Mutating a helical minibinder against a LysR-type domain

This site asks a binder to cover a stretch of mostly nonpolar helical surface while accommodating the charged side chains and exposed backbone around it. The target is an HTH LysR-type domain-containing protein from Actinomycetes, and the sequence may be just one domain of it. Every structure here is computed, and every effect on binding is a judgment of a predicted interface, with nothing measured.

Target sequence: MDVTLLSAFVRVSEIGSISEAAPVLGYSQPGLSQRIQSLERRLGCRLFERGPQGVQLTDTGAAVLPYARILLTVADELAATARRPVG

Starting binder, 66 residues: ERERERERERRRRRLRIFEVFLEMFEELKEEFEKEIEGGNKEDVKEAQKKFDEVEKFFKEIKKEAS

Predicted structure:
Amino acid sequence: MDVTLLSAFVRVSEIGSISEAAPVLGYSQPGLSQRIQSLERRLGCRLFERGPQGVQLTDTGAAVLPYARILLTVADELAATARRPVG
Amino acid sequence: ERERERERERRRRRLRIFEVFLEMFEELKEEFEKEIEGGNKEDVKEAQKKFDEVEKFFKEIKKEAS
Repeated sequence: MDVTLLSAFVRVSEIGSISEAAPVLGYSQPGLSQRIQSLERRLGCRLFERGPQGVQLTDTGAAVLPYARILLTVADELAATARRPVG
Repeated sequence: ERERERERERRRRRLRIFEVFLEMFEELKEEFEKEIEGGNKEDVKEAQKKFDEVEKFFKEIKKEAS
């Protein structure tokens, strides 16, 4: 699983703007948008909709967000464990 | 009758979403198991325990969604 899809989703939901979130995550705007679209395709649902200030969560996106945060926490713990040298 | 069918369709969509998240979790767990071959055994056990708790959490939610 590419954890960058989860990071993209969570960060865009917090910032509310792909253009603002993209530099924070180190992606181009098209790169970030493609990651969001990839997650939406895998889930079979739209997570964001166009809003007056950029993007906002759909009802499904809001329901999914807690599970995405849990998976990202797990991925962060995995990365932390992988950095520790053998004993 | 038709309302029951629409409700069943909504449940199936939610179940598919939960199944996708469970698949994502299992992929992370497999990556973790590959990364720990040289890791500290106590840290590995603690991480494994957390993965098991999260897996149980997703399975309970999936069961309630069905």

The binder lays two helices across the site. The first runs past target Leu43, Arg42 and Met1 toward Leu78, and the second returns along target Val74, Ile70 and Tyr67. Each candidate mutates the working design, meaning the best binder so far, and is compared with it.

The first candidate is Glu27→Tyr. The glutamate forms a salt bridge with target Arg42, rests against target Met1 and hydrogen bonds to its backbone. With tyrosine, the modelled complex seems more loosely bound, and the starting design stays. No reliable pose emerges, but a neutral ring cannot keep the salt bridge, which may explain the loss.

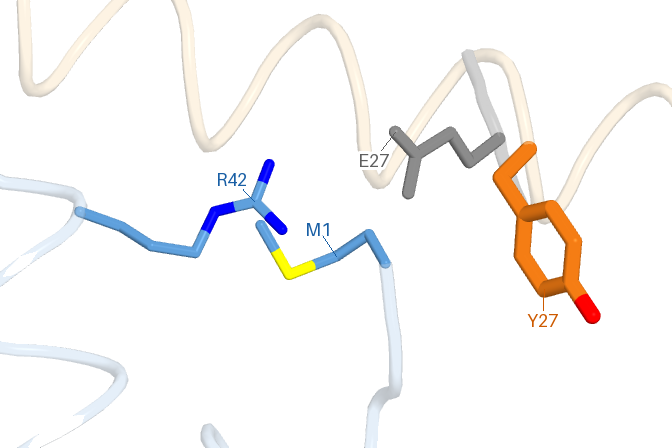
Glu27→Tyr beside target Met1 and Arg42, with the old side chain gray, the new one orange and target residues blue. Here and below, any dashes link polar atoms that lie close in one sampled model; the text counts only contacts that most of the models share.

Next come Val20→Phe, Phe21→Leu, Glu23→Leu and Glu31→Asp together. Val20 touches target Arg42 and Leu43, while Phe21 sits among target Leu43, Val64, Tyr67, Ala68 and Leu71. Glu23 pairs with target Arg42, and Glu31 hydrogen bonds to the target's Met1 backbone. The set is predicted to make the binder less sticky and is dropped. Its placement is uncertain, and with packing and polar contacts altered at once, no single mutation can be blamed.

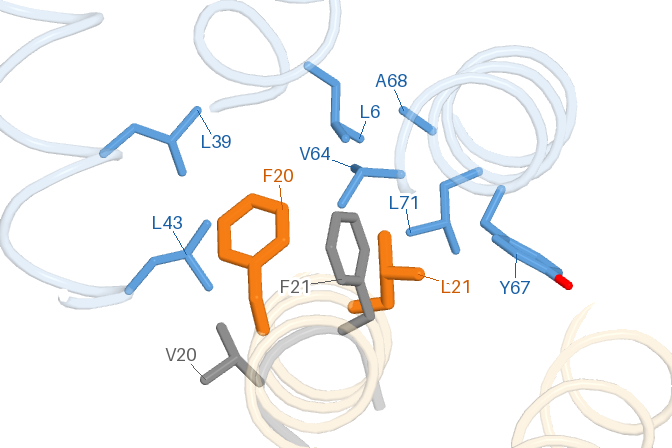
Phe21→Leu and Val20→Phe among target residues including Leu43, Val64, Tyr67 and Leu71.

Glu27→Ile again replaces the glutamate that links target Met1 and Arg42. Carrying it, the binder is expected to be weaker than the working design, and it cannot be placed with confidence. An aromatic and a branched aliphatic residue have now both fallen short, suggesting that the carboxylate matters.

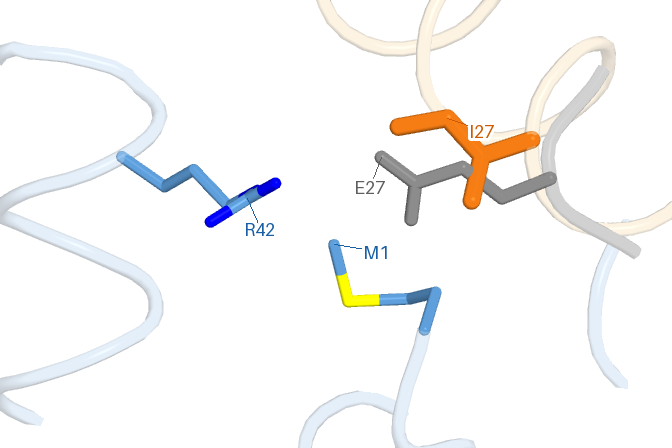
Glu27→Ile beside target Met1 and Arg42.

Phe58→His changes a ring in the second helix that lies against target Tyr67 and Leu71. Predicted affinity decreases, so phenylalanine stays. The new contacts are uncertain, but the smaller, more polar imidazole is plausibly a poorer cover for this nonpolar patch.

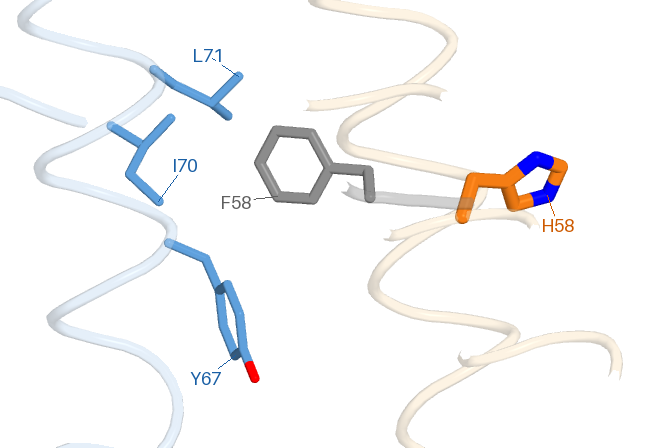
Phe58→His laid onto the earlier design's pose, with target Tyr67, Ile70 and Leu71.

Phe51→Leu, in the same helix, replaces a ring touching target Val74 and Leu78. The modelled complex suggests tighter binding, and the mutation enters the working design. Leu51 keeps only target Leu78. Elsewhere, binder Leu28 reaches target Met1 and binder Ile36 reaches target Ala82, while binder Val54 leaves target Ile70. A smaller hydrophobe may let the helices settle more favorably.

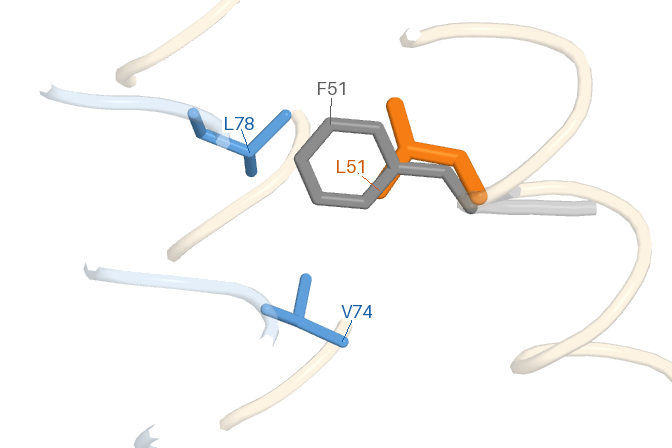
Phe51→Leu beside target Val74 and Leu78.

Asn40→Asp adds a charge to the loop between the binder's helices, where asparagine only grazes target Val86. The predicted complex seems about as tightly bound, and the mutation is not kept. Aspartate makes the same glancing contact, probably too peripheral for its charge to matter.

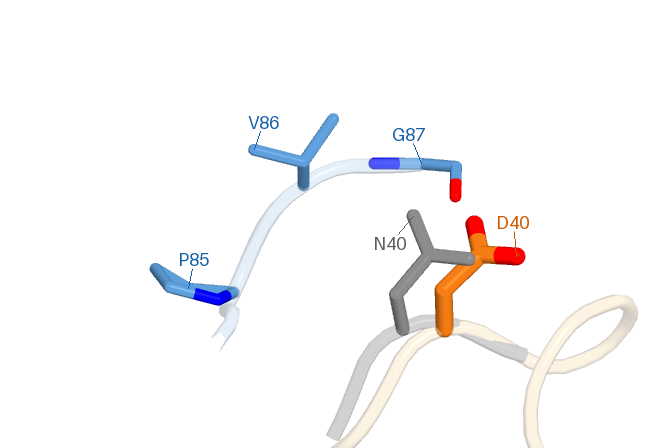
Asn40→Asp near target Pro85, Val86 and Gly87.

The next candidate combines Leu15→Val, Phe18→Ser, Gly39→Ser and Phe57→Tyr. Leu15 has no lasting target contact, Phe18 touches target Tyr67, loop residue Gly39 brushes target Val86, and Phe57 lies on target Tyr67 and Ile70. In the prediction, these mutations render the binder far stickier, and all are carried forward.

Tyr57 keeps the old ring's partners, Val15 and Ser18 make no steady contact, and Ser39 skims target Thr81, Ala82 and Arg84. Binder Arg13, Arg16 and Ile17 gain packing against target Thr60, Leu43 and Tyr67 respectively, while binder Ile36 and Lys50 lose packing against target Ala82 and Glu77. The first helix may be better seated, though the credit belongs to the group.

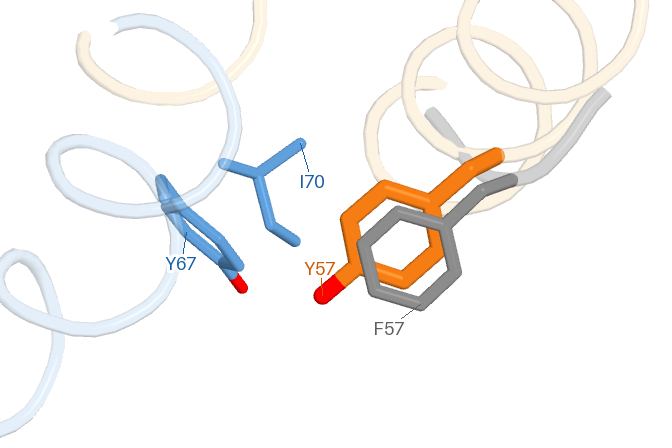
Phe57→Tyr beside target Tyr67 and Ile70.

Arg16→Trp replaces a first-helix residue that leans on target Leu43 and hydrogen bonds to the target's Gly44 backbone. Computed affinity falls sharply, and arginine stays. Tryptophan bonds to the target's Leu43 backbone instead, while binder Met24 loses target Leu6 and binder Tyr57 loses target Tyr67. These distant losses suggest that the rigid indole shifts the whole binder.

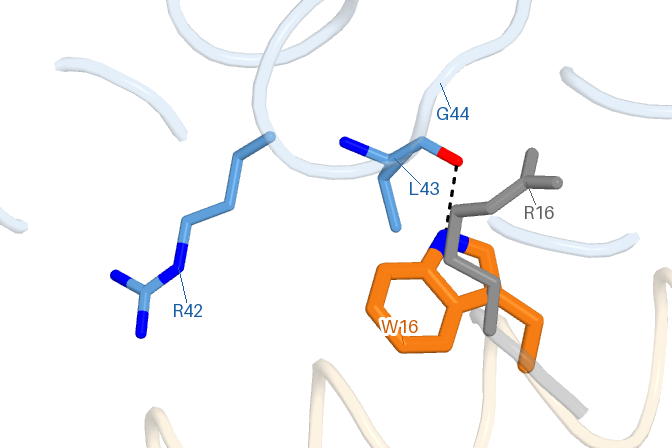
Arg16→Trp beside target Arg42, Leu43 and Gly44.

Leu51→Glu puts an acid where leucine meets target Leu78. The result is predicted to be a much weaker binder and is set aside. Glu51 still touches that leucine, but binder Leu28 trades target Met1 and Leu71 for Leu78. Holding a charge against nonpolar surface is probably costly, so being smaller than phenylalanine is not enough here.

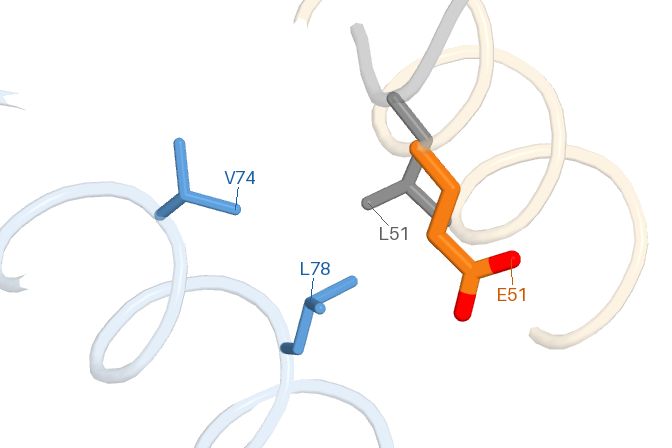
Leu51→Glu beside target Val74 and Leu78.

Glu31→Leu changes the first-helix residue that hydrogen bonds to the target's Met1 backbone. The model suggests looser binding, so glutamate remains. Leucine finds no stable partner, and its side chain's inability to accept that hydrogen bond is the likely cause.

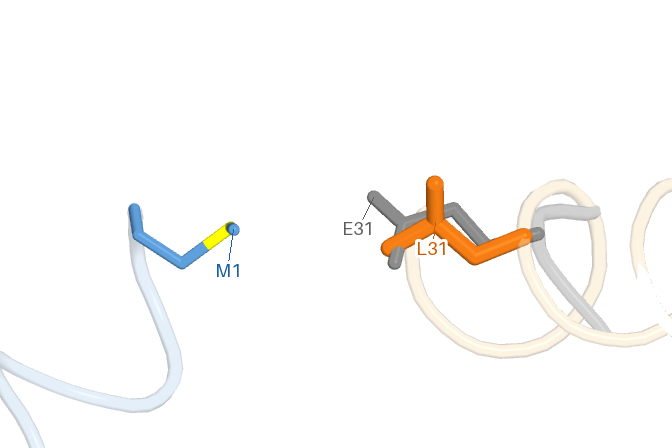
Glu31→Leu near target Met1.

Glu27→Asp, Leu28→Val, Glu31→Ser and Phe32→Tyr arrive together in the first helix. Glu27 contacts target Met1 and Arg42, and Leu28 touches target Met1, Leu71 and Ala75. Glu31 holds the target's Met1 backbone, and Phe32 covers target Leu78 and Thr81. The modelled complex seems far more loosely bound, and none is kept. Asp27 and Ser31 lose steady contact, Val28 retains only target Ala75, and Tyr32 keeps the old partners. The shortened side chains probably lack reach, although their effects cannot be separated.

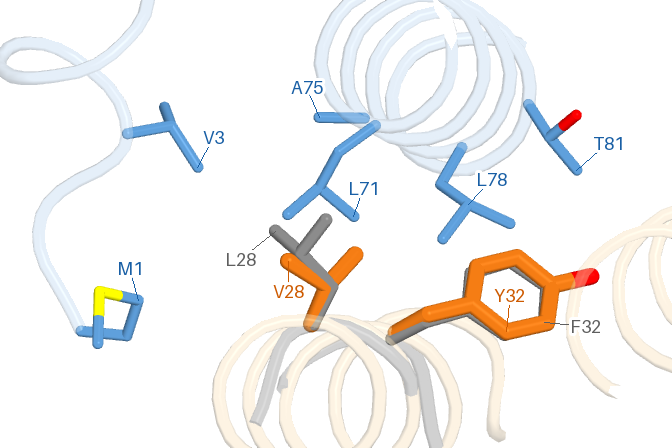
Leu28→Val and Phe32→Tyr with target residues including Met1, Leu71, Ala75, Leu78 and Thr81.

Leu28→Thr alters only the leucine spanning target Met1, Leu71 and Ala75. It leaves the binder less sticky in the prediction and is dropped. Threonine reaches just target Ala75, and binder Phe58 also loses target Leu71. Valine showed the same reduced reach, so a short, beta-branched residue seems unable to fill this space.

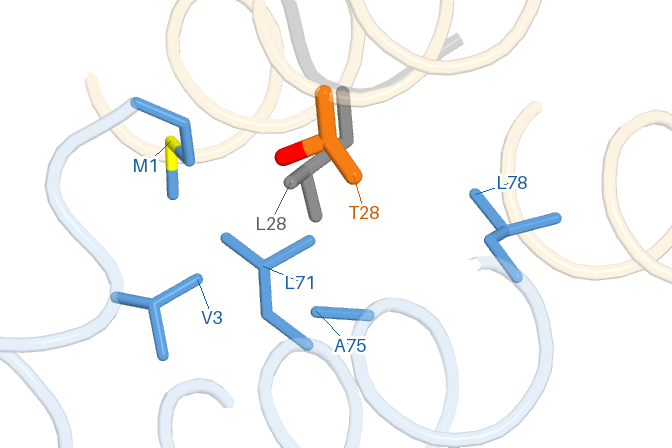
Leu28→Thr among target Met1, Val3, Leu71, Ala75 and Leu78.

Phe32→Leu replaces the ring over target Leu78 and Thr81. Carrying it, the binder is expected to be stronger, and it becomes the working design. Leu32 nestles against target Val74, Ala75 and Leu78. Binder Asp43 gains target Thr81 and binder Ala47 gains target Leu78, although the salt bridge from binder Lys50 to target Glu77 goes. As at position 51, leucine may permit a closer fit than a ring.

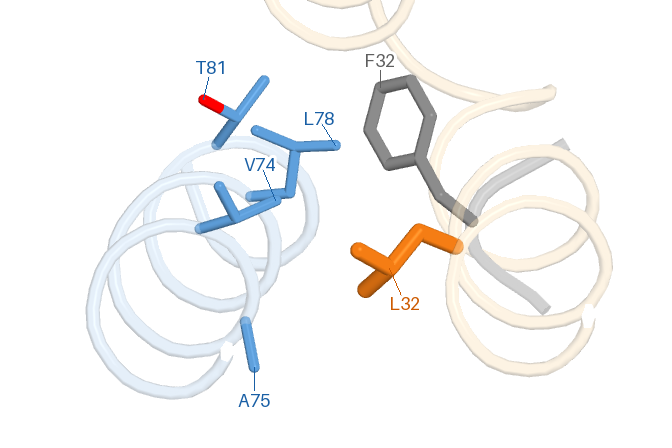
Phe32→Leu with target Val74, Ala75, Leu78 and Thr81.

Ala47→Val enlarges the second-helix residue that now touches target Leu78. Predicted affinity decreases, and alanine stays. Valine contacts target Leu78 and Thr81, binder Leu32 and Lys50 gain target Ala79 and Leu78 respectively, and binder Ser39 hydrogen bonds to the target's Ala82 backbone. These added contacts do not explain the result. Valine's lower helix propensity is one possible cost.

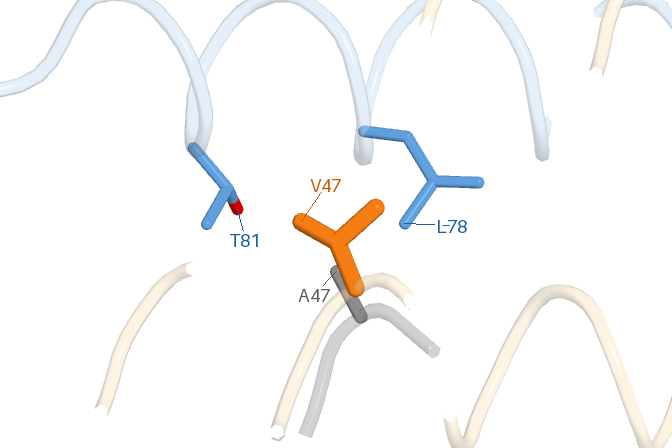
Ala47→Val beside target Leu78 and Thr81.

Another candidate combines Arg13→Leu, Val20→Tyr, Met24→Tyr and Ala47→Ile. Arg13 touches target Thr60, Val20 touches target Arg42 and Leu43, Met24 lies among target Met1, Leu6, Arg42 and Leu71, and Ala47 meets target Leu78. Modelling suggests greatly loosened binding, and the set is discarded. No dependable arrangement results. Crowding by the tyrosines is plausible, but any of the mutations could contribute.

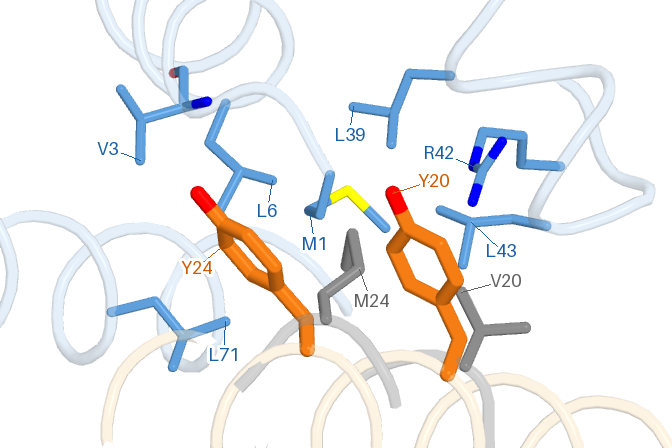
Met24→Tyr and Val20→Tyr among target residues including Met1, Leu6, Arg42, Leu43 and Leu71.

Arg2→Gly, Val20→Ala, Asn40→Asp and Ser66→Gln follow. Of the old residues, only Val20 has steady partners, target Arg42 and Leu43. The computed complex seems much more loosely bound, and the working design stands.

Ala20 keeps only target Leu43, and the other new residues remain unengaged. Binder Ile17 loses target Tyr67, binder Met24 trades target Leu71 for Leu39, and binder Asp43 loses its salt bridge to target Arg84 as binder Lys50 regains one to target Glu77. Reduced packing at position 20 is a reasonable suspect, though glycine could also destabilize the helix.

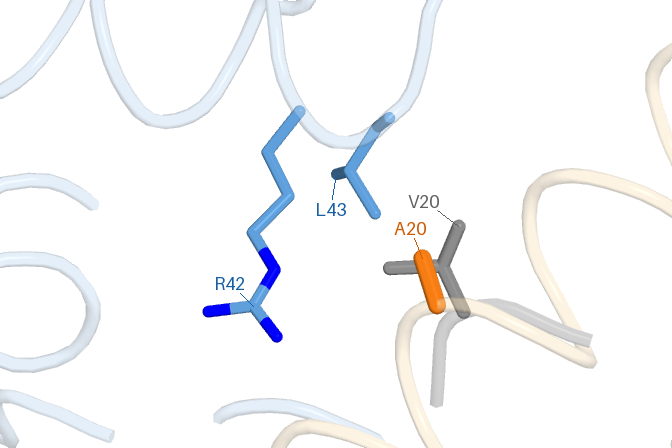
Val20→Ala beside target Arg42 and Leu43.

Phe21→Leu now appears alone, replacing the ring surrounded by target Leu43, Val64, Tyr67, Ala68 and Leu71. It is predicted to render the binder less sticky and is not adopted. Leucine keeps only target Tyr67. Binder Ile17 and Ala47 lose target Tyr67 and Leu78 respectively, while binder Met24 gains target Leu39. Unlike positions 32 and 51, this one appears to need the ring's full volume.

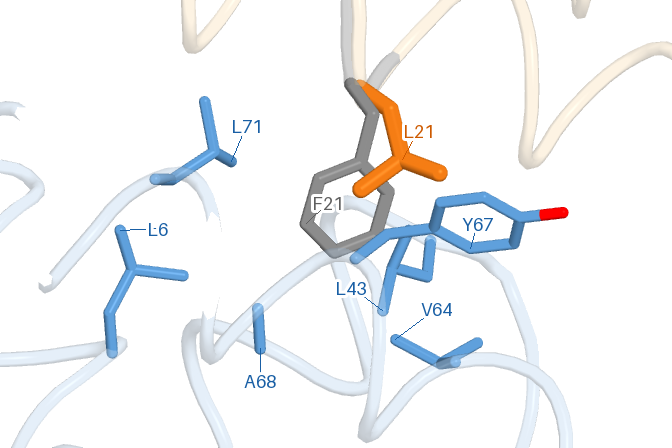
Phe21→Leu among target Leu6, Leu43, Val64, Tyr67, Ala68 and Leu71.

Phe58→Tyr adds a hydroxyl to the ring that now rests on target Tyr67, Ile70 and Leu71. The binder is expected to be far weaker, so phenylalanine remains. There is no trustworthy pose to inspect. Together with the histidine result, this suggests a snug nonpolar site that tolerates polar ring atoms or substituents poorly.

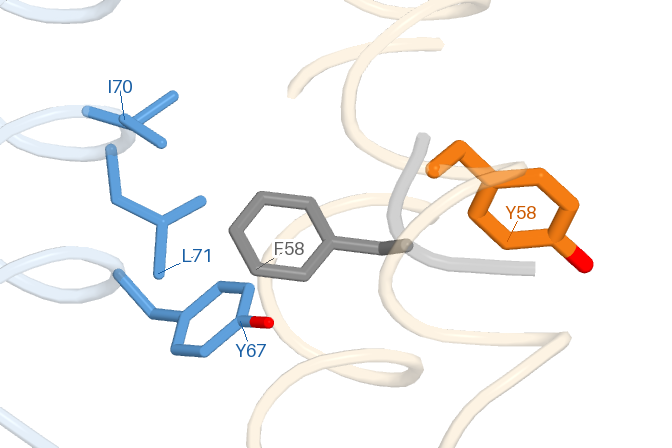
Phe58→Tyr beside target Tyr67, Ile70 and Leu71.

Ile36→Ser changes a residue near the end of the first helix that only lightly touches target Leu78, Thr81 and Ala82. Computed affinity drops steeply, and isoleucine stays. Serine has no steady contact. Binder Asp43 loses target Thr81, and binder Ala47 and Leu51 lose target Leu78. Meanwhile binder Leu28, Lys50 and Leu51 pick up target Leu78, Glu77 and Val74 respectively. Isoleucine may brace the binder's helices, mattering more than its own target contacts imply.

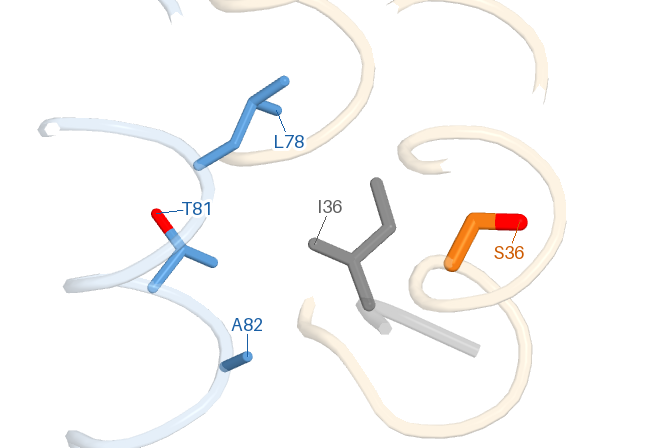
Ile36→Ser near target Leu78, Thr81 and Ala82.

The best design overall carries Leu15→Val, Phe18→Ser, Phe32→Leu, Gly39→Ser, Phe51→Leu and Phe57→Tyr. It is predicted to bind far better than the start, with a confidently modelled interface.

Final binder: ERERERERERRRRRVRISEVFLEMFEELKEELEKEIEGSNKEDVKEAQKKLDEVEKYFKEIKKEAS

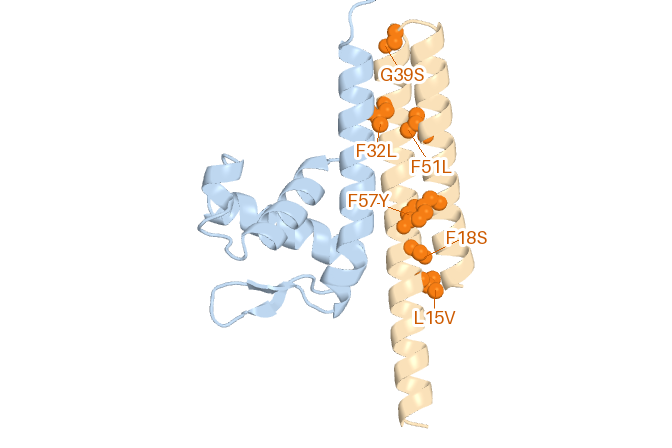
The whole final complex, with the target pale blue, the binder pale orange and side chains that differ from the start as orange spheres.

The predictions favor a hydrophobic binder face sized position by position. Around target Tyr67 and Leu71, they favor phenylalanine at binder positions 21 and 58 and the reach of leucine at 28. Around target Leu78, they favor leucine over phenylalanine at 32 and 51, alanine over valine at 47, and isoleucine over serine at 36. Binder Val20 and Met24 cover the patch beside target Arg42, and binder Tyr57 lies on target Tyr67 and Ile70, though these positions are varied only in groups.

At the rim, the predictions favor long polar side chains: binder Glu27 to pair with target Arg42, and binder Glu31 and Arg16 to hydrogen bond to target backbone. They argue against nonpolar replacements for those glutamates, tryptophan at 16, a negative charge at 51, a more polar ring at 58, and smaller side chains at 21 or 28.